# Recognition of a cupin domain by a helical minibinder

The target is a cupin type-2 domain-containing protein from Eubacteriales: MAKPILYDLKEHDYMEGKQNGRMQVIQASPNCTIQYCQIRQPHDVGPHSHDYEQIVFIPEGECVFWVDGVPYELDQGCFCVVPPGAVHYLEAKSNMYCVDFDIFYPKRDDRKETPRVRDRHHANWEPLEEAVAKE

The starting design is a 76-residue minibinder: MFERVQERLRRFVDEAMADSTADDVEAVRRFIMSIAAVKVRRYMEANPDASEDEVYEEVYRHVRRIVNGFLNGDDL

Predicted complex (target, then binder):
Amino acid sequence: MAKPILYDLKEHDYMEGKQNGRMQVIQASPNCTIQYCQIRQPHDVGPHSHDYEQIVFIPEGECVFWVDGVPYELDQGCFCVVPPGAVHYLEAKSNMYCVDFDIFYPKRDDRKETPRVRDRHHANWEPLEEAVAKE
Amino acid sequence: MFERVQERLRRFVDEAMADSTADDVEAVRRFIMSIAAVKVRRYMEANPDASEDEVYEEVYRHVRRIVNGFLNGDDL
């Protein structure tokens, strides 16, 4: 019987996204890819589509999640199942993080698991008050 | 007013994305114009005294950012 695979996100580094986004990628599951993203305004990641089904969970924060041109207001506790091929875009609503927890099925081969960093976390990611100052 | 603002935004998006070779560029263009339409309608409803230029400039800020995000190929 296969043993459980355990993760603690605090033990992993972040892959920095473009402006105002960063993420952790978990590839332990043979069937799914898991992604944990922190996103705040102004967010520069653009719309895209893929052949994966994507489950979006918002454990913290608020966003407008656009799927095929329709806006969905999501906040803490909301889930969205994005069908394969749908164009989607997450718009963060506040200067505080929106946390976007994603599950992709089937497993994505184009993303590497974010490496471990046991004595470090992303404490030096720019404070929100400085991010609000400018466009 | 809505129609005129949408046409101005469409011209920007068409020109900005004209050279993209992404497989989904046409689907994304239509998607962006759908976002623009929602934002124009909402802004006009919230700001009934806004001029055409004010509505255009406000929504253009958002549309430009979204287009640039697509063109830069970001992976979230």

The site combines strands and loops of the target. In the starting model, the binder's second helix lies across target P47, W66 and V87–Y89, its third helix meets P42, P47 and Y89, and its C-terminal tail reaches K18, M23, V45 and R111. Binder D24 hydrogen-bonds to target S49, and binder K39 forms a salt bridge with target E91.

All structures and effects on binding described here are computed, not measured. Each variant is compared with the parent sequence, meaning the best design up to that point.

## I35V

Shortening binder residue 35, in the second helix, is predicted to be beneficial. Isoleucine and valine both rest against target W66, and the only other change is that binder F31 loses touch with target V67. The contacts do not explain the gain, although the smaller branched side chain may fit more comfortably against the indole ring. The variant becomes the parent sequence.

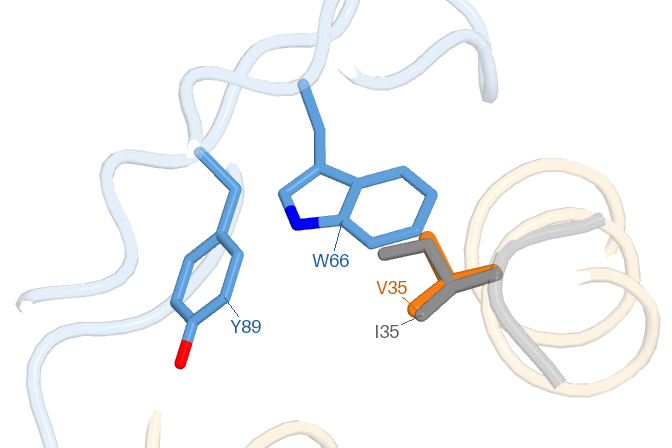
Binder I35V beside target W66 and Y89, with the old side chain gray, the new one orange and target residues blue. Here and below, any dashes link polar atoms that lie close in one sampled model; the description keeps to bonds found in a majority of the models.

## R65V and D75H

Together, these substitutions in the third helix and tail are predicted to be neutral. V65 meets target P42, where arginine only grazed Q41 and H43. H75 gives up the aspartate's hydrogen bonds to target H48 and R111 and makes only faint contacts, while binder L76 gains contact with target C37 and a backbone hydrogen bond to H48. Gains and losses may cancel, and neither substitution is kept.

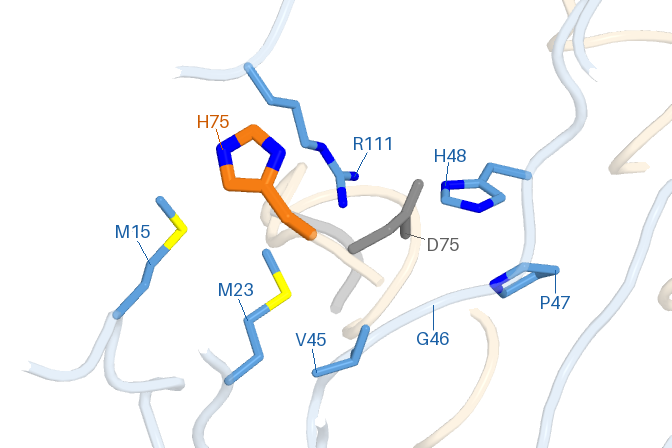
Binder D75H with target M23, V45, H48 and R111.

## D74F

Phenylalanine at tail position 74 is predicted to be beneficial. The aspartate only brushed target K18, whereas the ring lies among M15, G17, G21, R22, M23, D44 and V45, and the residue forms main-chain hydrogen bonds with D44 and G46. Binder L76 also gains contact with target C37 and backbone hydrogen bonds to H48 and H88.

Methionines, valine and the exposed backbone of glycines offer a good surface for an aromatic ring, and burying it probably anchors the whole tail. F74 is carried forward.

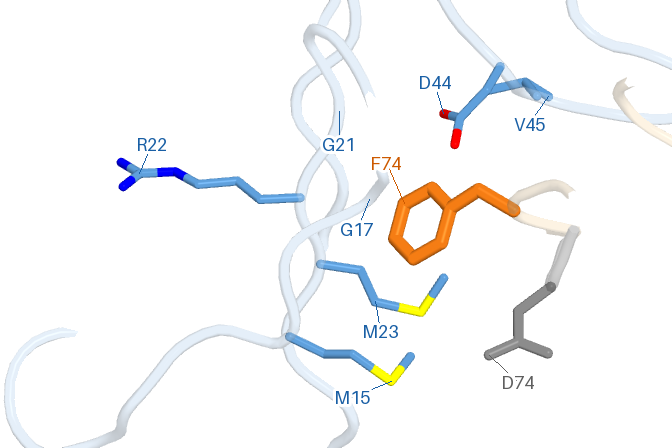
Binder D74F among target M15, G17, G21, R22, M23, D44 and V45.

## L76I

The exchange of the terminal leucine for its isomer is predicted to be neutral. Both side chains touch target C37, I39, V45 and L90, and isoleucine adds M23. The backbone keeps its hydrogen bond to target H48 and trades H88 for Q35 and Q54. This nonpolar pocket appears to accept either branching pattern, and the parent sequence retains leucine.

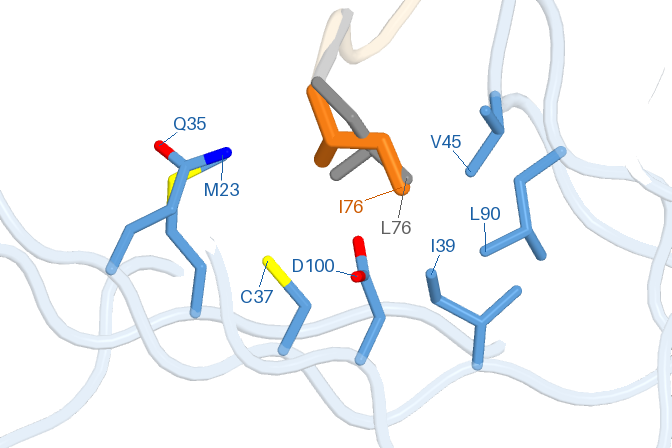
Binder L76I with target M23, C37, I39, V45 and L90.

## V28I and G69P

This pair, in the second and third helices, is predicted to be strongly deleterious. Residue 28 still meets target P47, and P69 presses against target G46, where glycine only skimmed D44–G46. The binder shifts as a whole, losing hydrogen bonds from its D24 and N72 to target S49 and K18, along with the contact between its F74 and target M15.

Proline lacks an amide hydrogen and tends to distort helices, which makes it the likelier cause, but the two effects are not separated. Both substitutions are dropped.

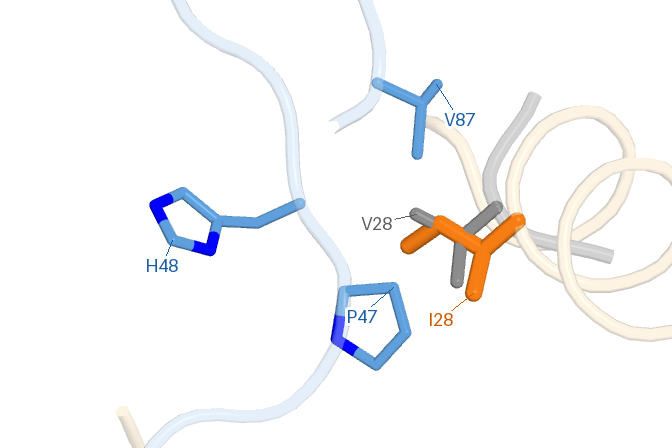
Binder V28I near target P47, H48 and V87.

## E15R and V38H

The prediction for these two substitutions is neutral. Position 15, in the first helix, has no persistent target contact with either charge. In the second helix, H38 keeps the valine's contact with target W66 and extends to P71, while binder L76 loses its backbone hydrogen bond to target H88. The added contact brings no net advantage, and the parent sequence stands.

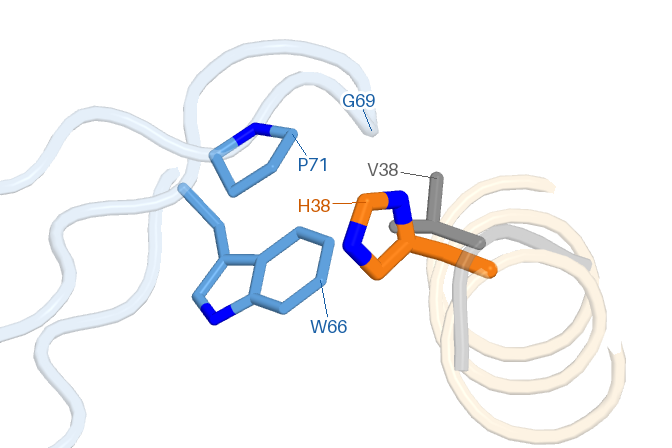
Binder V38H beside target W66, G69 and P71.

## F31V and F74L

Replacing both phenylalanines with aliphatic residues is predicted to be deleterious. In the second helix, F31 spans target P47, W66–G69 and V87–Y89, but valine reaches only D68 and V87. In the tail, L74 retains contact with target D44 and the main-chain bond to G46 but lets go of the surface around M15 and M23.

Both smaller side chains cover less of the target, so either or both could account for the loss. The phenylalanines stay.

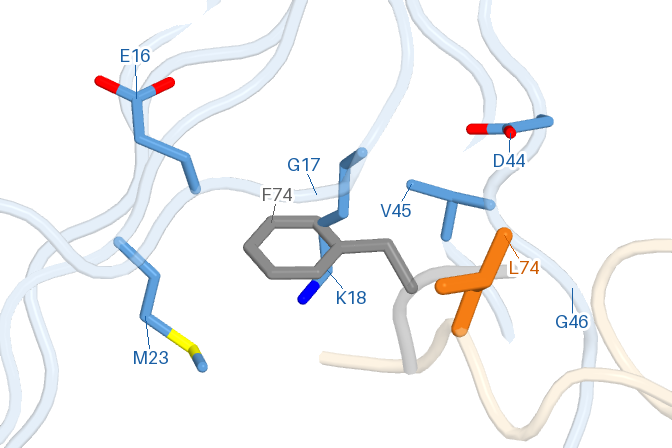
Binder F74L with target G17, M23, D44, V45 and G46.

## G69R

Arginine at position 69 of the binder's third helix is predicted to be strongly deleterious. Unlike the glycine, it engages the adjacent target loop closely, with a salt bridge to D44 and a hydrogen bond to the backbone of H43. However, binder F74 loses its contacts with target G21 and R22 and its main-chain bond to D44.

A side chain here seems to crowd the loop and unsettle the tail, a reading that also fits the proline variant. Attractive new polar contacts need not repay such a disturbance, and glycine is retained.

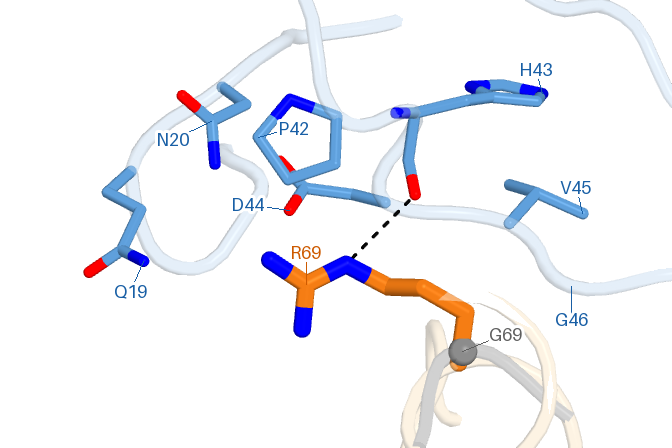
Binder G69R beside target H43, D44, V45 and G46.

## D75F and L76I

These neighboring tail substitutions are together predicted to be beneficial. F75 gives up the aspartate's hydrogen bond to target H48 and salt bridge with R111, but lies along G46, P47 and H48 and keeps the backbone bond to R111. I76 occupies much the same pocket as leucine, without touching target L90. Binder F74 gains target E16 and releases D44.

Because L76I alone is neutral in the same parent sequence, D75F probably supplies the gain, though the two may cooperate. A broad nonpolar ring could suit this glycine–proline surface better than a charged group that must shed water. Both substitutions enter the parent sequence.

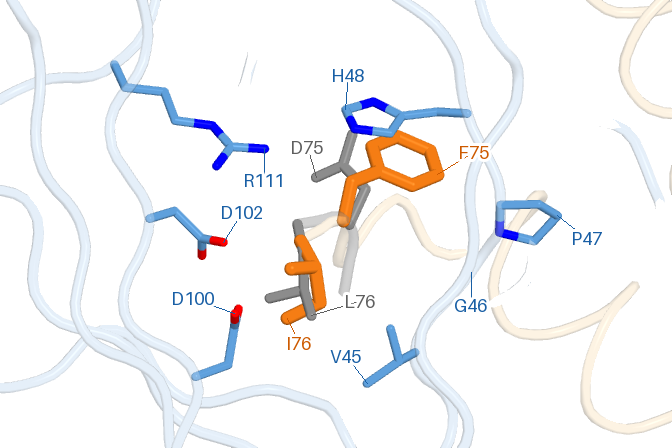
Binder D75F and L76I with target V45, G46, P47, H48 and R111.

## I76V

Trimming the terminal residue to valine is predicted to be neutral. It still touches target C37 and V45, exchanges I39 for L90, and preserves the backbone hydrogen bonds to H48 and H88. The pocket seems tolerant of a modest change in aliphatic size. Isoleucine remains in place.

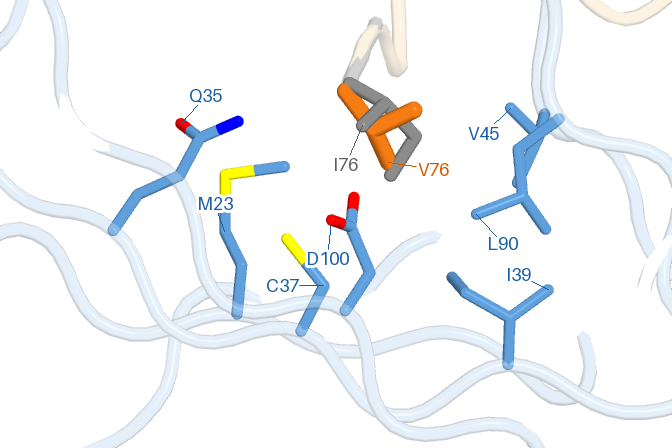
Binder I76V among target C37, I39, V45 and L90.

## I76E

A strongly deleterious effect is predicted for glutamate at the C-terminus. The residue abandons target C37, I39 and V45, loses its backbone bonds to H48 and H88, and lies against K18 instead. The tail rearranges, with binder F75 moving to target M15 and M23 and binder F74 losing M15 and E16.

The cost of burying a carboxylate among nonpolar side chains probably drives the residue out of a pocket that accepts leucine, isoleucine and valine. The variant is set aside.

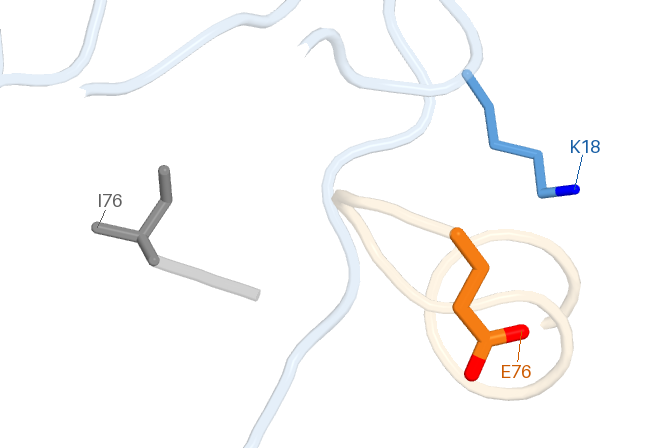
Binder I76E and target K18, with the old binder laid onto the new pose.

## F31T

Threonine at binder position 31 is predicted to be deleterious. Of the broad target patch covered by phenylalanine, including P47, W66 and Y89, only V87 stays in contact. Binder S34 moves closer to target G69, evidently without making up the loss. A short, partly polar side chain seems unable to bridge these ring-bearing residues, so F31 is kept.

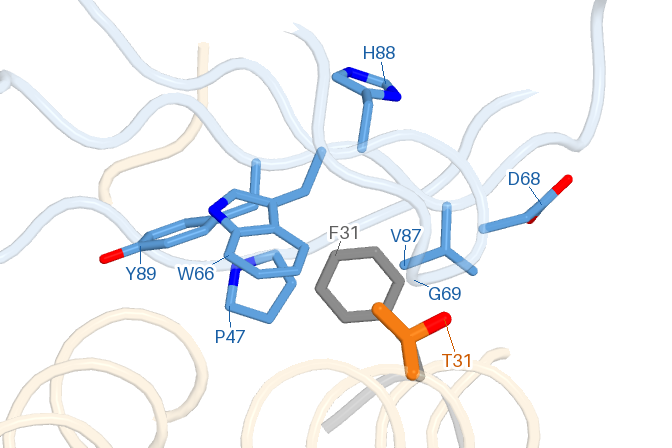
Binder F31T with target P47, W66, V87, H88 and Y89.

## R42K and I66M

These conservative substitutions are predicted to be neutral as a pair. In the second helix, R42 has only a glancing contact with target P71, and lysine has no lasting one. In the third, M66 meets target P47 and Y89 just as isoleucine does. Binder F70 loses target P47, while the backbone of binder I76 gains a hydrogen bond to target Q54. The nonpolar contact at 66 is largely preserved, and the parent sequence is unchanged.

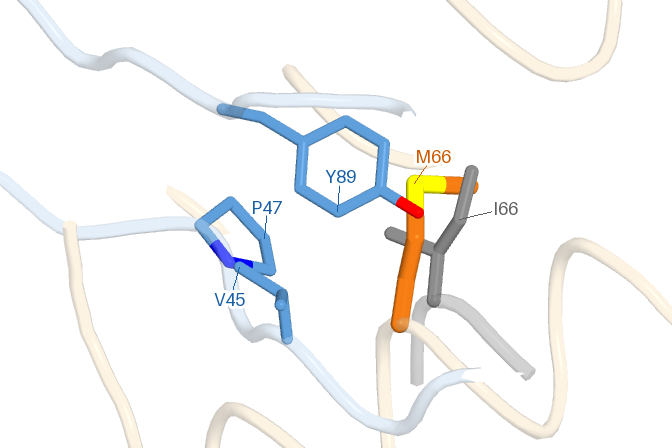
Binder I66M beside target V45, P47 and Y89.

## S34K

Lengthening residue 34 of the second helix is predicted to be neutral. Lysine leans on target G69, which serine only brushes, but forms no salt bridge with the nearby target D68. A flexible chain at the edge of the interface probably buries too little to matter. Serine stays.

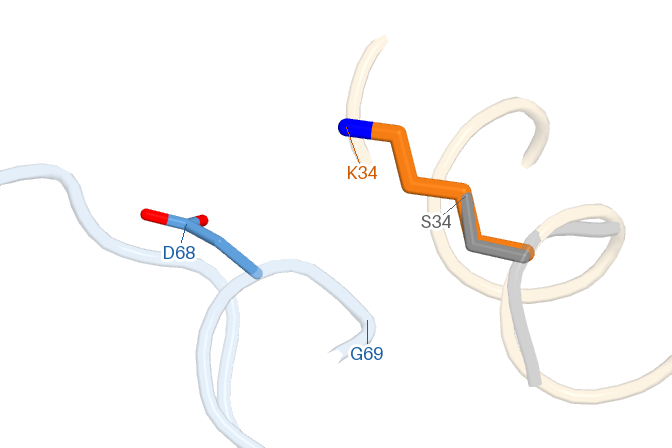
Binder S34K near target D68 and G69.

## I32F

An aromatic ring at position 32, also in the second helix, is predicted to be deleterious. Both residues touch target P47, but with phenylalanine present, binder V28 loses P47 and binder F31 loses target H88. The larger group seems to displace its neighbors without reaching new surface itself. The substitution is not adopted.

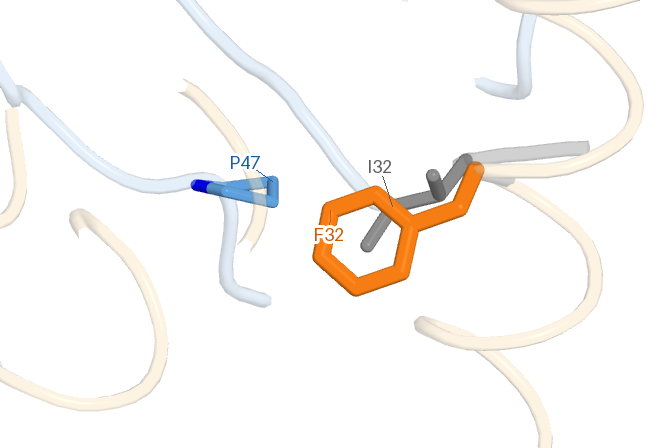
Binder I32F against target P47.

## F31W

Enlarging the ring at binder position 31 is predicted to be deleterious. Tryptophan keeps most of the phenylalanine's contacts and adds a hydrogen bond to the backbone of target V87, but it loses H88, and binder I32 parts from target P47. Taken with the valine and threonine variants, this suggests a space sized for phenylalanine, which smaller residues underfill and indole strains. F31 remains.

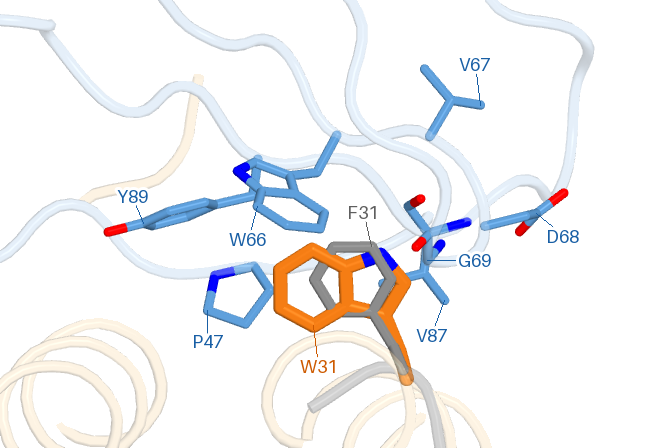
Binder F31W with target P47, W66, V87 and Y89.

## V35G

Removing the side chain at binder position 35 is predicted to be strongly deleterious. Glycine hardly reaches target W66, against which valine sits firmly. It probably leaves a gap at the indole and may also weaken the second helix through its flexibility. The earlier gain from shortening isoleucine therefore does not extend to ever smaller residues, and valine is retained.

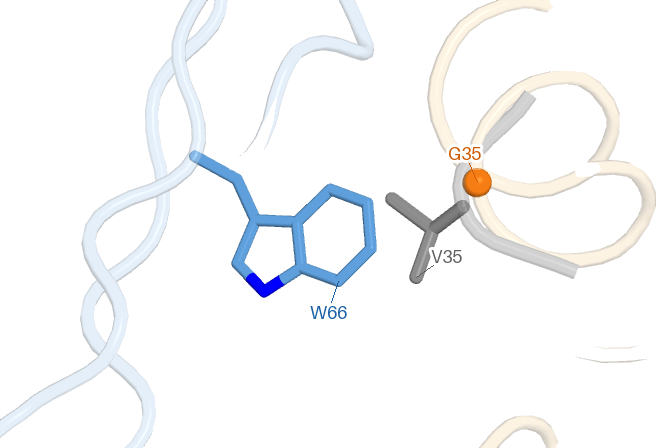
Binder V35G beside target W66.

## The resulting design

The best design overall carries I35V, D74F, D75F and L76I: MFERVQERLRRFVDEAMADSTADDVEAVRRFIMSVAAVKVRRYMEANPDASEDEVYEEVYRHVRRIVNGFLNGFFI

Its modelled interface is confident, and it is predicted to be a large improvement on the starting design.

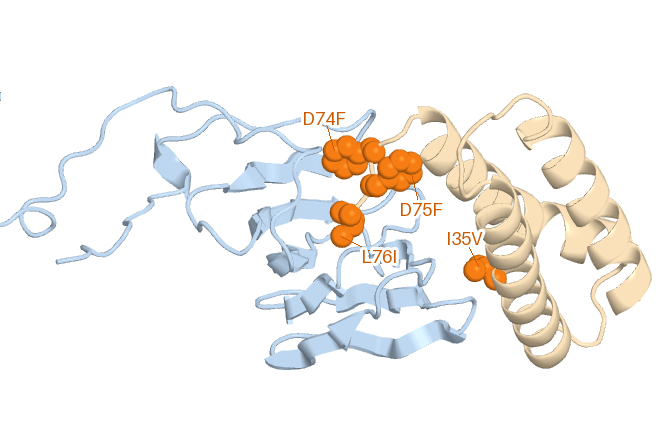
The final complex, with the target pale blue, the binder pale orange and side chains that differ from the start as orange spheres.

## What the target asks of a binder

The predictions favor a helical face fitted to target P47, W66 and Y89. On the binder, this means phenylalanine at 31, valine at 35 and an aliphatic residue such as isoleucine at 32, supported by nonpolar contacts from 28, 66 and 70. Binder D24 and K39 supply polar links to target S49 and E91, though neither is varied here. Positions 15, 34, 38, 42 and 65 appear tolerant, mostly on the evidence of paired substitutions.

They also favor a hydrophobic tail, with phenylalanine at 74 against target M15 and M23, phenylalanine at 75 along G46–H48, and leucine, isoleucine or valine at 76 in the pocket of C37, I39 and V45. The tail's backbone should remain free to hydrogen-bond with target G46, H48, H88 and R111, and glycine at binder position 69 appears to leave it room.

The changes to avoid are a negative side chain at 76, arginine and probably proline at 69, glycine at 35, a bulky ring at 32, and a side chain either much smaller or larger than phenylalanine at 31. In these models, an added salt bridge or hydrogen bond does not compensate for disturbing the fit of the nonpolar anchors.